# Mutating an antibody Fv against a PTS IIB protein

The starting design is an antibody Fv modelled against the N-acetylglucosamine-specific IIB component (Glc family) of a PTS system from Actinomycetes. It sits mainly on the target's helices and C-terminal end.

Target sequence: MSQAADILAALGGAQNVVEIEPCITRLRTEVRDPSLVDERALRAAGAHGVLTSGDVVQVVLGPTADVVASDIDDLL

Starting design: VH: EVQLVQSGAEVKKPGASVKVSCKASGYTFTSYAIHWVRQAPGQGLEWIGGIYQLFRAPIYRRKFQGRVTMTADTSTSTVYMELSSLRSEDTAVYYCARKLRGSLAYWGQGTLVTVSS VL: DVQVTQSPSSLSASVGDRVTITCRSSQSLRYSEGTDRLSWYLHKPGKAPQLLIYEASKRASGVPDRFSGSGSGTDFTLTISSLQPEDFATYYCMQLLNRRATFGQGTKVEIK

The two are predicted to dock like this:
Amino acid sequence: MSQAADILAALGGAQNVVEIEPCITRLRTEVRDPSLVDERALRAAGAHGVLTSGDVVQVVLGPTADVVASDIDDLL
Amino acid sequence: EVQLVQSGAEVKKPGASVKVSCKASGYTFTSYAIHWVRQAPGQGLEWIGGIYQLFRAPIYRRKFQGRVTMTADTSTSTVYMELSSLRSEDTAVYYCARKLRGSLAYWGQGTLVTVSS
Amino acid sequence: DVQVTQSPSSLSASVGDRVTITCRSSQSLRYSEGTDRLSWYLHKPGKAPQLLIYEASKRASGVPDRFSGSGSGTDFTLTISSLQPEDFATYYCMQLLNRRATFGQGTKVEIK
């Protein structure tokens, strides 16, 4: 699977994702159920950090965040 | 050479269901979502919904919620759209299309569905 | 729900004319810095829609350079710099920012 597919799976799959948008070095995601988010899998897929606040999960990817966000969006 | 090939035209009676197939080739099937769009005679393009095939996670336009089902078969690289409780207003050409960068870049040839009493 | 409003609903023009079609979104379509999730399509009866412009201003492969897109945020424009006989069609804008797409109502371009 691609990095985009791995990150999407780690966020709990397409059914768990409400919204994804890039924010400079991060993916800002809104999820339905944050308990389905697998931080270890996100780090294995290339995340440098994961910041969770309620239903908002921010995935720190660095300079490629825009490209990765677009690749994930193509899957939705 | 990306191709989306749809099943043939259908004639249905009101209250029936129709299932349209869309077979994809020329790319990695699981890398892009497939969306469905229709055009009724004399009307504009209308988005119906989309599906990401790997997780089978459809999203539907609200007016079709409860009447439409989208599924995928990764072993045959095929997505399906089933529309139930057909009405005469559902007479349209139905298209599948592949999403790319917030657009629908590649389209199937269209499937005419005619609902007549 | 994101609404897109397209104008005009129809127009008549001659070969060689400049044609301008507008699309307005009820919400910003900015996806990332420098990109907006607004696309333009050409549609003729009996044929599948054809993508002309994606990300507001990027021409799709094989599309003649007389087609150009501009705008950002909520206001977008498709321009045909010199209308050709094959450009007689209906044109649609579409937003697809957040998984749910919305088409404009279309602009029918009739060539005299």
């Amino acid at each position: 699977m691609s990095q985009a597919a791995d990150i999407l799976a780690a966020l709990g799959g397409a059914q768990n994702v409400v919204e994804i948008e890039p924010c400079i070095t991060r993916l800002r995601t809104e999820v339905r159920d944050p308990s389905l988010v697998d931080e270890r899998a996100l780090r294995a897929a290339g995340a440098h950090g994961v910041l969770t606040s309620g239903d908002v999960v921010q995935v720190v990817l660095g300079p490629t965040a825009d490209v990765v966000a677009s690749d994930i969006d193509d899957l939705l | 050479e990306v191709q989306l090939v749809q099943s043939g035209a259908e004639v249905k009676k009101p209250g029936a269901s129709v299932k349209v197939s869309c077979k994809a080739s020329g790319y990695t099937f699981t890398s892009y979502a497939i969306h469905w769009v229709r055009q009724a005679p004399g009307q504009g393009l209308e988005w119906i919904g989309g599906i990401y095939q790997l997780f089978r996670a459809p999203i539907y336009r609200r007016k079709f919620q409860g009447r439409v089902t989208m599924t995928a078969d990764t072993s045959t690289s095929t997505v399906y759209m089933e529309l139930s409780s057909l009405r005469s207003e559902d007479t349209a050409v139905y298209y599948c299309a592949r999403k790319l960068r917030g657009s629908l870049a590649y389209w199937g040839q269209g499937t005419l569905v005619t609902v007549s009493s | 729900d994101v609404q897109v409003t397209q104008s005009p609903s129809s127009l008549s023009a001659s070969v060689g004319d400049r044609v301008t079609i507008t699309c307005r979104s009820s919400q910003s379509l900015r996806y990332s810095e420098g990109t907006d999730r607004l696309s333009w399509y050409l549609h003729k009866p009996g044929k599948a829609p054809q993508l002309l412009i994606y990300e507001a201003s990027k021409r799709a492969s094989g599309v003649p350079d007389r087609f150009s897109g501009s705008g950002s945020g909520t206001d977008f424009t498709l321009t045909i710099s010199s209308l050709q006989p094959e450009d007689f069609a209906t044109y649609y804008c579409m937003q697809l920012l957040n998984r749910r797409a919305t088409f404009g109502q279309g602009t029918k371009v009739e060539i005299k």

Binder residues are marked heavy or light, and numbering runs sequentially along each chain. Heavy Lys99, heavy Arg101 and light Arg37 form salt bridges with an acidic stretch of the target: Asp71, Asp73 and Asp74. Heavy Ala33 lies against the end of that helix, CDR-H2 covers a largely nonpolar patch around target Leu8, and CDR-L1 reaches target Pro22. All structures and binding effects here are computed, not measured.

## Heavy R101K

Is heavy R101K predicted to strengthen or weaken binding? Neither; predicted binding stays about the same. In CDR-H3, arginine forms salt bridges with target Asp71 and Asp74. Lysine loses the Asp71 bridge, but keeps the salt bridge and backbone hydrogen bond to Asp74 and still bonds to Ser70. Reaching Asp71 therefore seems dispensable. The starting design remains the baseline.

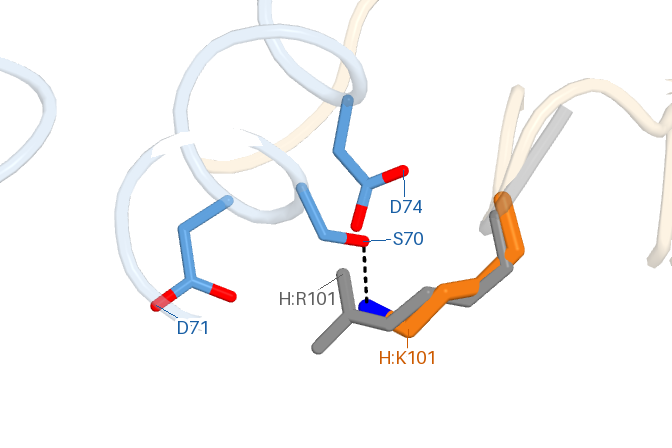
Heavy R101K beside target Ser70, Asp71 and Asp74, with the old side chain gray, the new one orange and target residues blue. Here and below, any dashes link polar atoms that lie close in one sampled model; only those that persist from model to model count as bonds in the text.

## Light R37N

Could light R37N boost affinity? No, it likely reduces it. Light Arg37, in CDR-L1, hydrogen-bonds to target Ser70 and pairs with Asp73. Asparagine is shorter and uncharged, so it cannot supply that salt bridge. This is a plausible cause, though the design cannot be placed reliably on the target. Arginine stays.

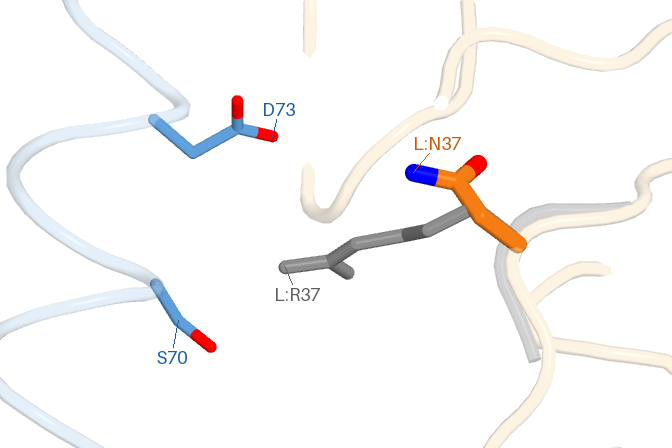
Light R37N laid onto the baseline's pose, with target Ser70 and Asp73.

## Heavy Y32F

Is heavy Y32F beneficial, detrimental or neutral? Neutral, by prediction. Either ring at this CDR-H1 position rests against target Asp74, which suggests that the tyrosine hydroxyl adds little. The baseline is unchanged.

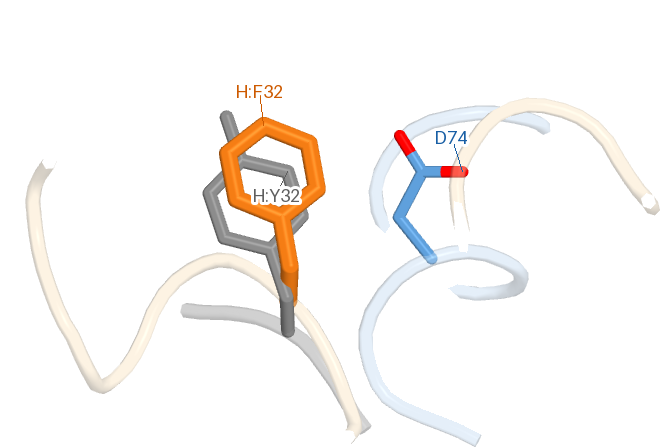
Heavy Y32F beside target Asp74.

## Heavy L100V

If heavy L100V were the only difference from the baseline, would binding remain the same? Yes, it is expected to stay about level. This CDR-H3 leucine only grazes target Asp74, as does the smaller valine, so there is apparently little to gain or lose. Leucine is retained.

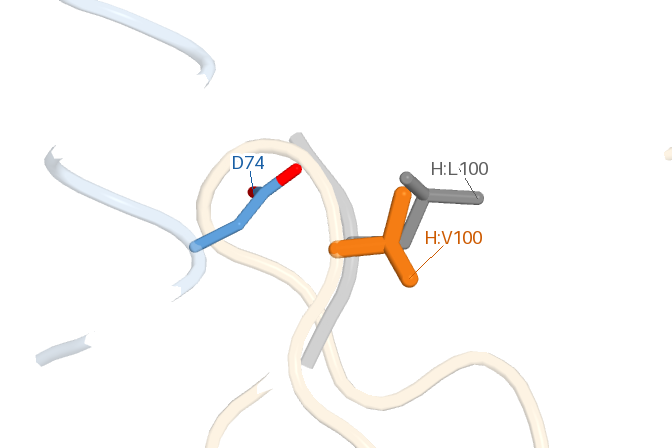
Heavy L100V near target Asp74.

## Light Y31F

What happens to binding when light Y31F is introduced? Predicted binding increases. The CDR-L1 tyrosine lies between a target strand, at Pro22, and a helix, at Ala69 and Ser70, and hydrogen-bonds to the Ala69 backbone. Phenylalanine gives up that bond, keeps the packing and also touches Asp73. The hydrogen bond may not repay the cost of taking a hydroxyl out of water. This design becomes the baseline.

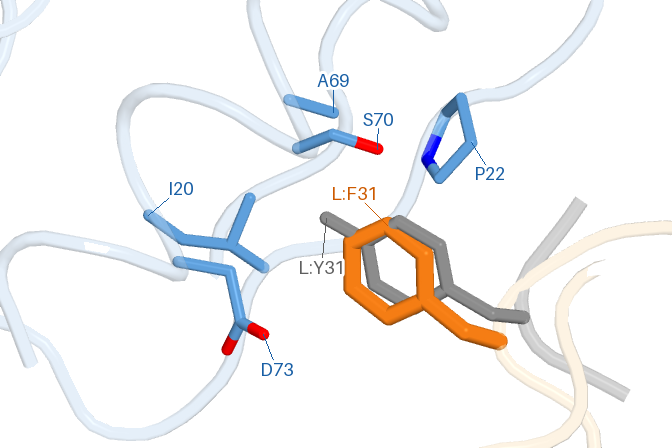
Light Y31F among target Ile20, Pro22, Ala69, Ser70 and Asp73.

## Heavy A57M

Is heavy A57M predicted to strengthen or weaken binding? It is predicted to weaken it. Methionine at this CDR-H2 position meets target Gln15, just as alanine does. Elsewhere, heavy Ala33 loses contact with target Leu75, and heavy Lys99 trades packing against target Leu76 for a hydrogen bond to its backbone. These shifts do not clearly explain the loss. The mutation is dropped.

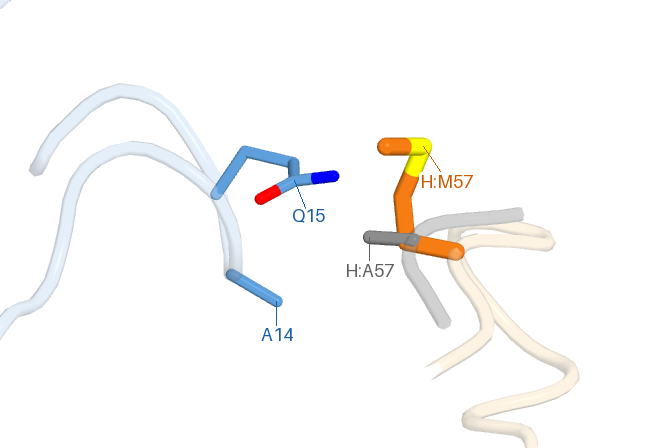
Heavy A57M beside target Ala14 and Gln15.

## Heavy R101N

Could heavy R101N raise affinity? No, binding likely stays level. Asparagine gives up the salt bridges to target Asp71 and Asp74, yet it hydrogen-bonds to Ser70 and its backbone still bonds to Asp74. Together with the lysine design, this suggests that positive charge is optional here, even beside acidic residues. The baseline keeps arginine.

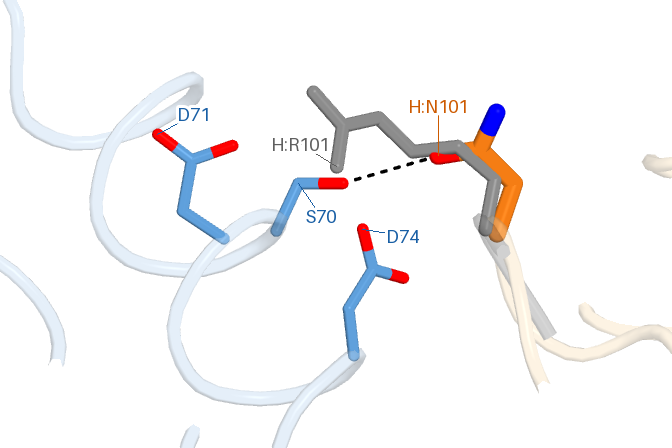
Heavy R101N with target Ser70, Asp71 and Asp74.

## Heavy L54P

Which word fits heavy L54P: beneficial, detrimental or neutral? Detrimental, as computed. The CDR-H2 leucine leans on target Met1, whereas proline makes no lasting contact. Losing that nonpolar packing may be the cause, and proline's constrained backbone could also disturb the loop. Leucine stays.

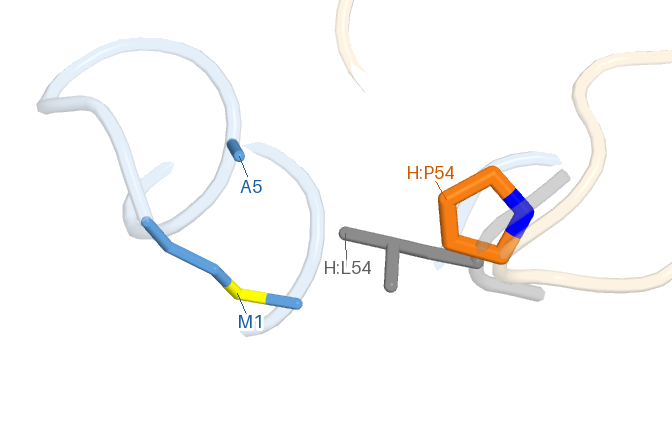
Heavy L54P near target Met1 and Ala5.

## Heavy A33G

With heavy A33G as the only change, would binding remain the same? No, it is predicted to fall sharply. This CDR-H1 alanine makes a backbone-to-backbone hydrogen bond with target Asp74 and nestles against Leu75 and Leu76. Glycine removes the methyl group and loosens the backbone, which could undermine both packing and bonding. The design has no dependable pose, so its contacts are unknown. Alanine is kept.

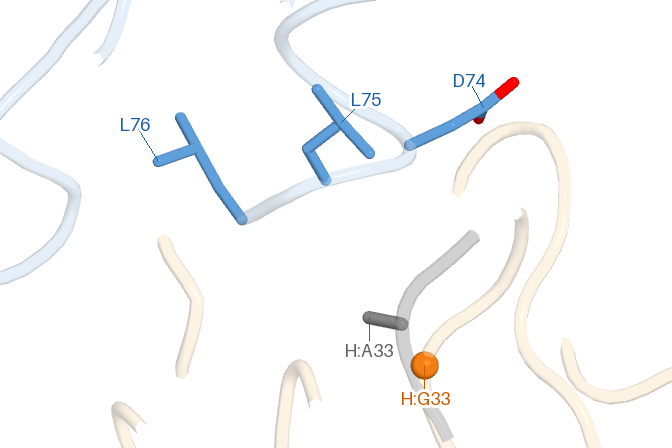
Heavy A33G with target Asp74, Leu75 and Leu76.

## Heavy Q53V

What does heavy Q53V do to binding? Computed binding increases. Neither glutamine nor valine at this CDR-H2 position holds a contact with the target, but the neighbours shift. Heavy Tyr52 gains target Leu76, heavy Phe55 moves from target Leu8 and Ala9 to Met1, and heavy Ala33 loses target Leu75. The branched valine may act through loop shape, though the contacts do not settle this. The mutation joins light Y31F in the baseline.

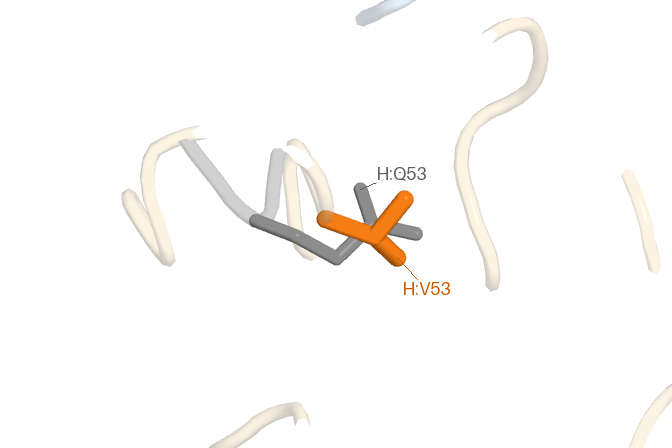
Heavy Q53V, with no target residue close enough to be drawn.

## Heavy A57Y

Should heavy A57Y strengthen or weaken binding? Neither; the prediction is about the same. In this baseline the alanine only brushes target Ala14. Tyrosine packs against Ala14 and Gln15, and light Arg99 gains hydrogen bonds to the backbone of target Ala14 and Val17. The added contacts bring no clear benefit, but a large ring is tolerated, so size alone is unlikely to explain the methionine result. Alanine remains.

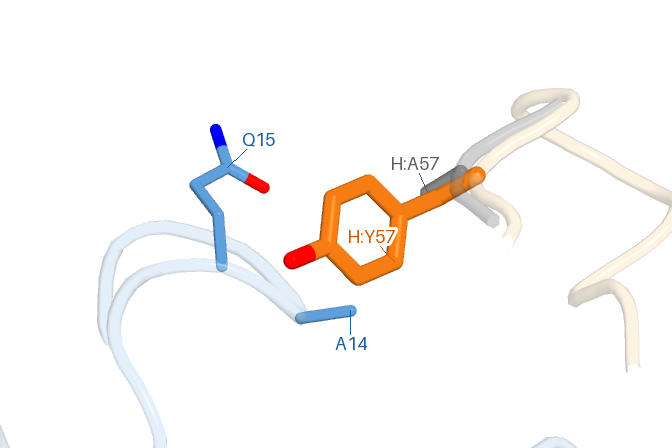
Heavy A57Y beside target Ala14 and Gln15.

## Heavy T30N

Could heavy T30N improve affinity? No, it likely reduces it a great deal. Threonine and asparagine at this CDR-H1 position both make only glancing contact with target Leu75. Heavy Phe55 shifts from target Met1 to Ala9, while heavy Lys99 and light Arg99 gain hydrogen bonds to the target backbone. The contacts do not account for so large a loss; threonine may help shape its own loop. It is retained.

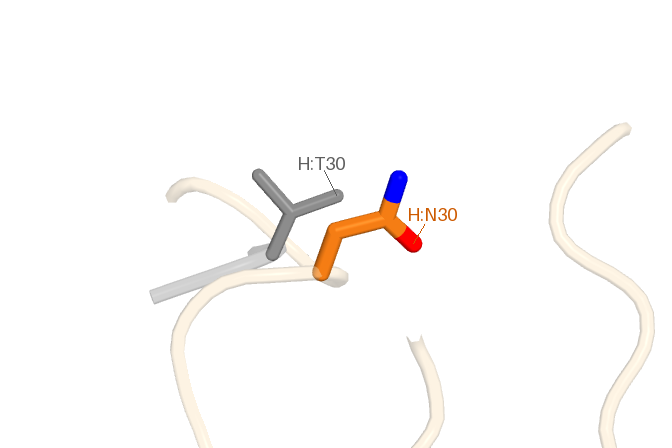
Heavy T30N, with no target residue near enough to appear.

## Heavy Y52A

Is heavy Y52A beneficial, detrimental or neutral? Beneficial, by prediction. The CDR-H2 tyrosine presses on target Leu8, Leu75 and Leu76, while alanine only skims Ala14, Leu75 and Leu76. Heavy Lys99 also loses its packing against target Leu76. However, heavy Phe55 leaves target Met1 and settles onto Leu8, Ala9 and Gly13. Removing one bulky ring may let the other fit this nonpolar patch better. This design becomes the baseline.

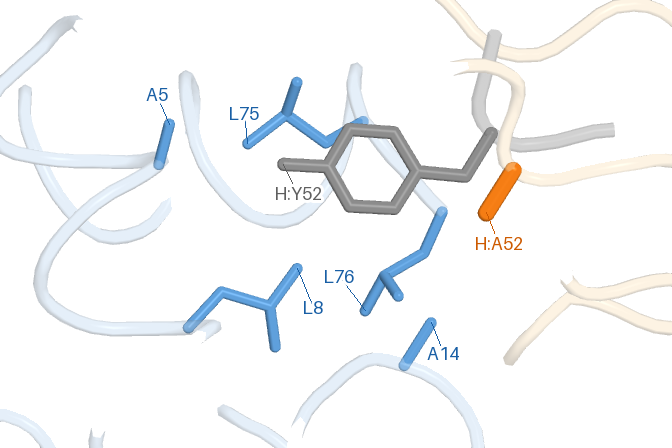
Heavy Y52A among target Ala5, Leu8, Ala14, Leu75 and Leu76.

## Light F31N

Would binding hold steady if light F31N were the only change? No, it is expected to drop steeply. Phenylalanine lies against target Pro22, Ala69, Ser70 and Asp73, and asparagine keeps no stable contact. New packing of light Glu33 on target Pro22 and heavy Ala52 on target Leu76 does not compensate. Since tyrosine also fills this site, a small polar side chain seems unable to replace a ring. Phenylalanine stays.

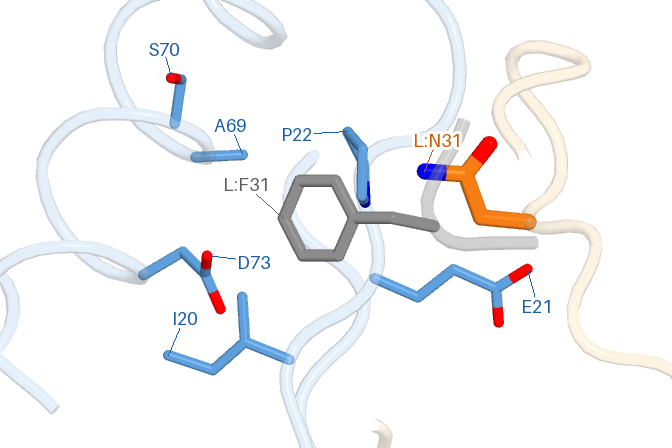
Light F31N with target Ile20, Glu21, Pro22, Ala69, Ser70 and Asp73.

## Heavy F55L

What happens when heavy F55L is introduced? Predicted binding decreases greatly. The CDR-H2 phenylalanine covers target Leu8, Ala9, Gly13 and Ala14, but leucine reaches only Leu8 and Ala14. Heavy Ala57 also loses target Gln15, while heavy Leu54 gains target Leu75. Small target residues probably leave a shallow surface that suits a flat ring better than a branched chain. The mutation is not carried forward.

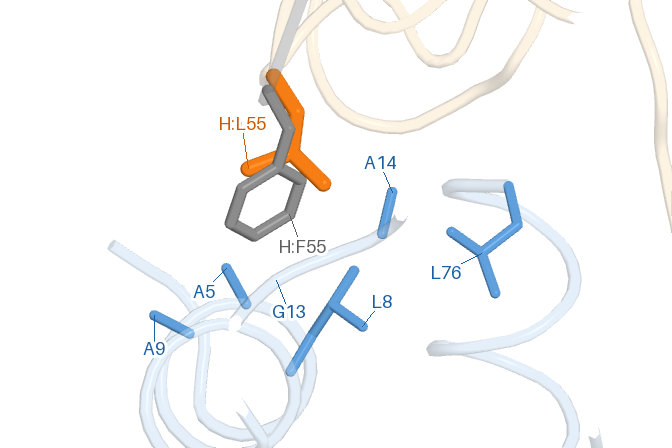
Heavy F55L among target Ala5, Leu8, Ala9, Gly13, Ala14 and Leu76.

## Heavy Y52A + heavy Q53V + light Y31F

The best design carries these three mutations and is predicted to bind far better than the start, with a confidently modelled interface.

Final design: VH: EVQLVQSGAEVKKPGASVKVSCKASGYTFTSYAIHWVRQAPGQGLEWIGGIAVLFRAPIYRRKFQGRVTMTADTSTSTVYMELSSLRSEDTAVYYCARKLRGSLAYWGQGTLVTVSS VL: DVQVTQSPSSLSASVGDRVTITCRSSQSLRFSEGTDRLSWYLHKPGKAPQLLIYEASKRASGVPDRFSGSGSGTDFTLTISSLQPEDFATYYCMQLLNRRATFGQGTKVEIK

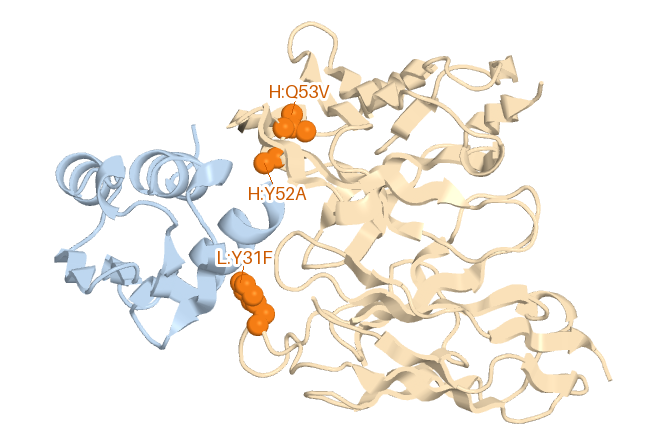
The whole final complex, with the target pale blue, the binder pale orange and the side chains that differ from the start as orange spheres.

## What this target wants from a binder

The predictions favor phenylalanine at light 31, between target Pro22 and the helix at Ala69, and at heavy 55, across the patch from target Leu8 to Ala14. Around the latter ring, they favor a small alanine at heavy 52, valine at heavy 53 and a nonpolar leucine at heavy 54.

Along the acidic helix, they favor alanine at heavy 33, bonded through its backbone to target Asp74, and arginine at light 37, paired with target Asp73. Heavy Lys99 also pairs with Asp73, though no mutation tests it. Heavy 101 accepts arginine, lysine or asparagine, all of which keep its backbone bond to target Asp74. Heavy 32 and heavy 100 tolerate the conservative swaps tried.

The largest predicted losses come from leucine at heavy 55, asparagine at light 31, glycine at heavy 33 and asparagine at heavy 30, although that last position hardly meets the target. The predictions also argue against asparagine at light 37, proline at heavy 54 and methionine at heavy 57.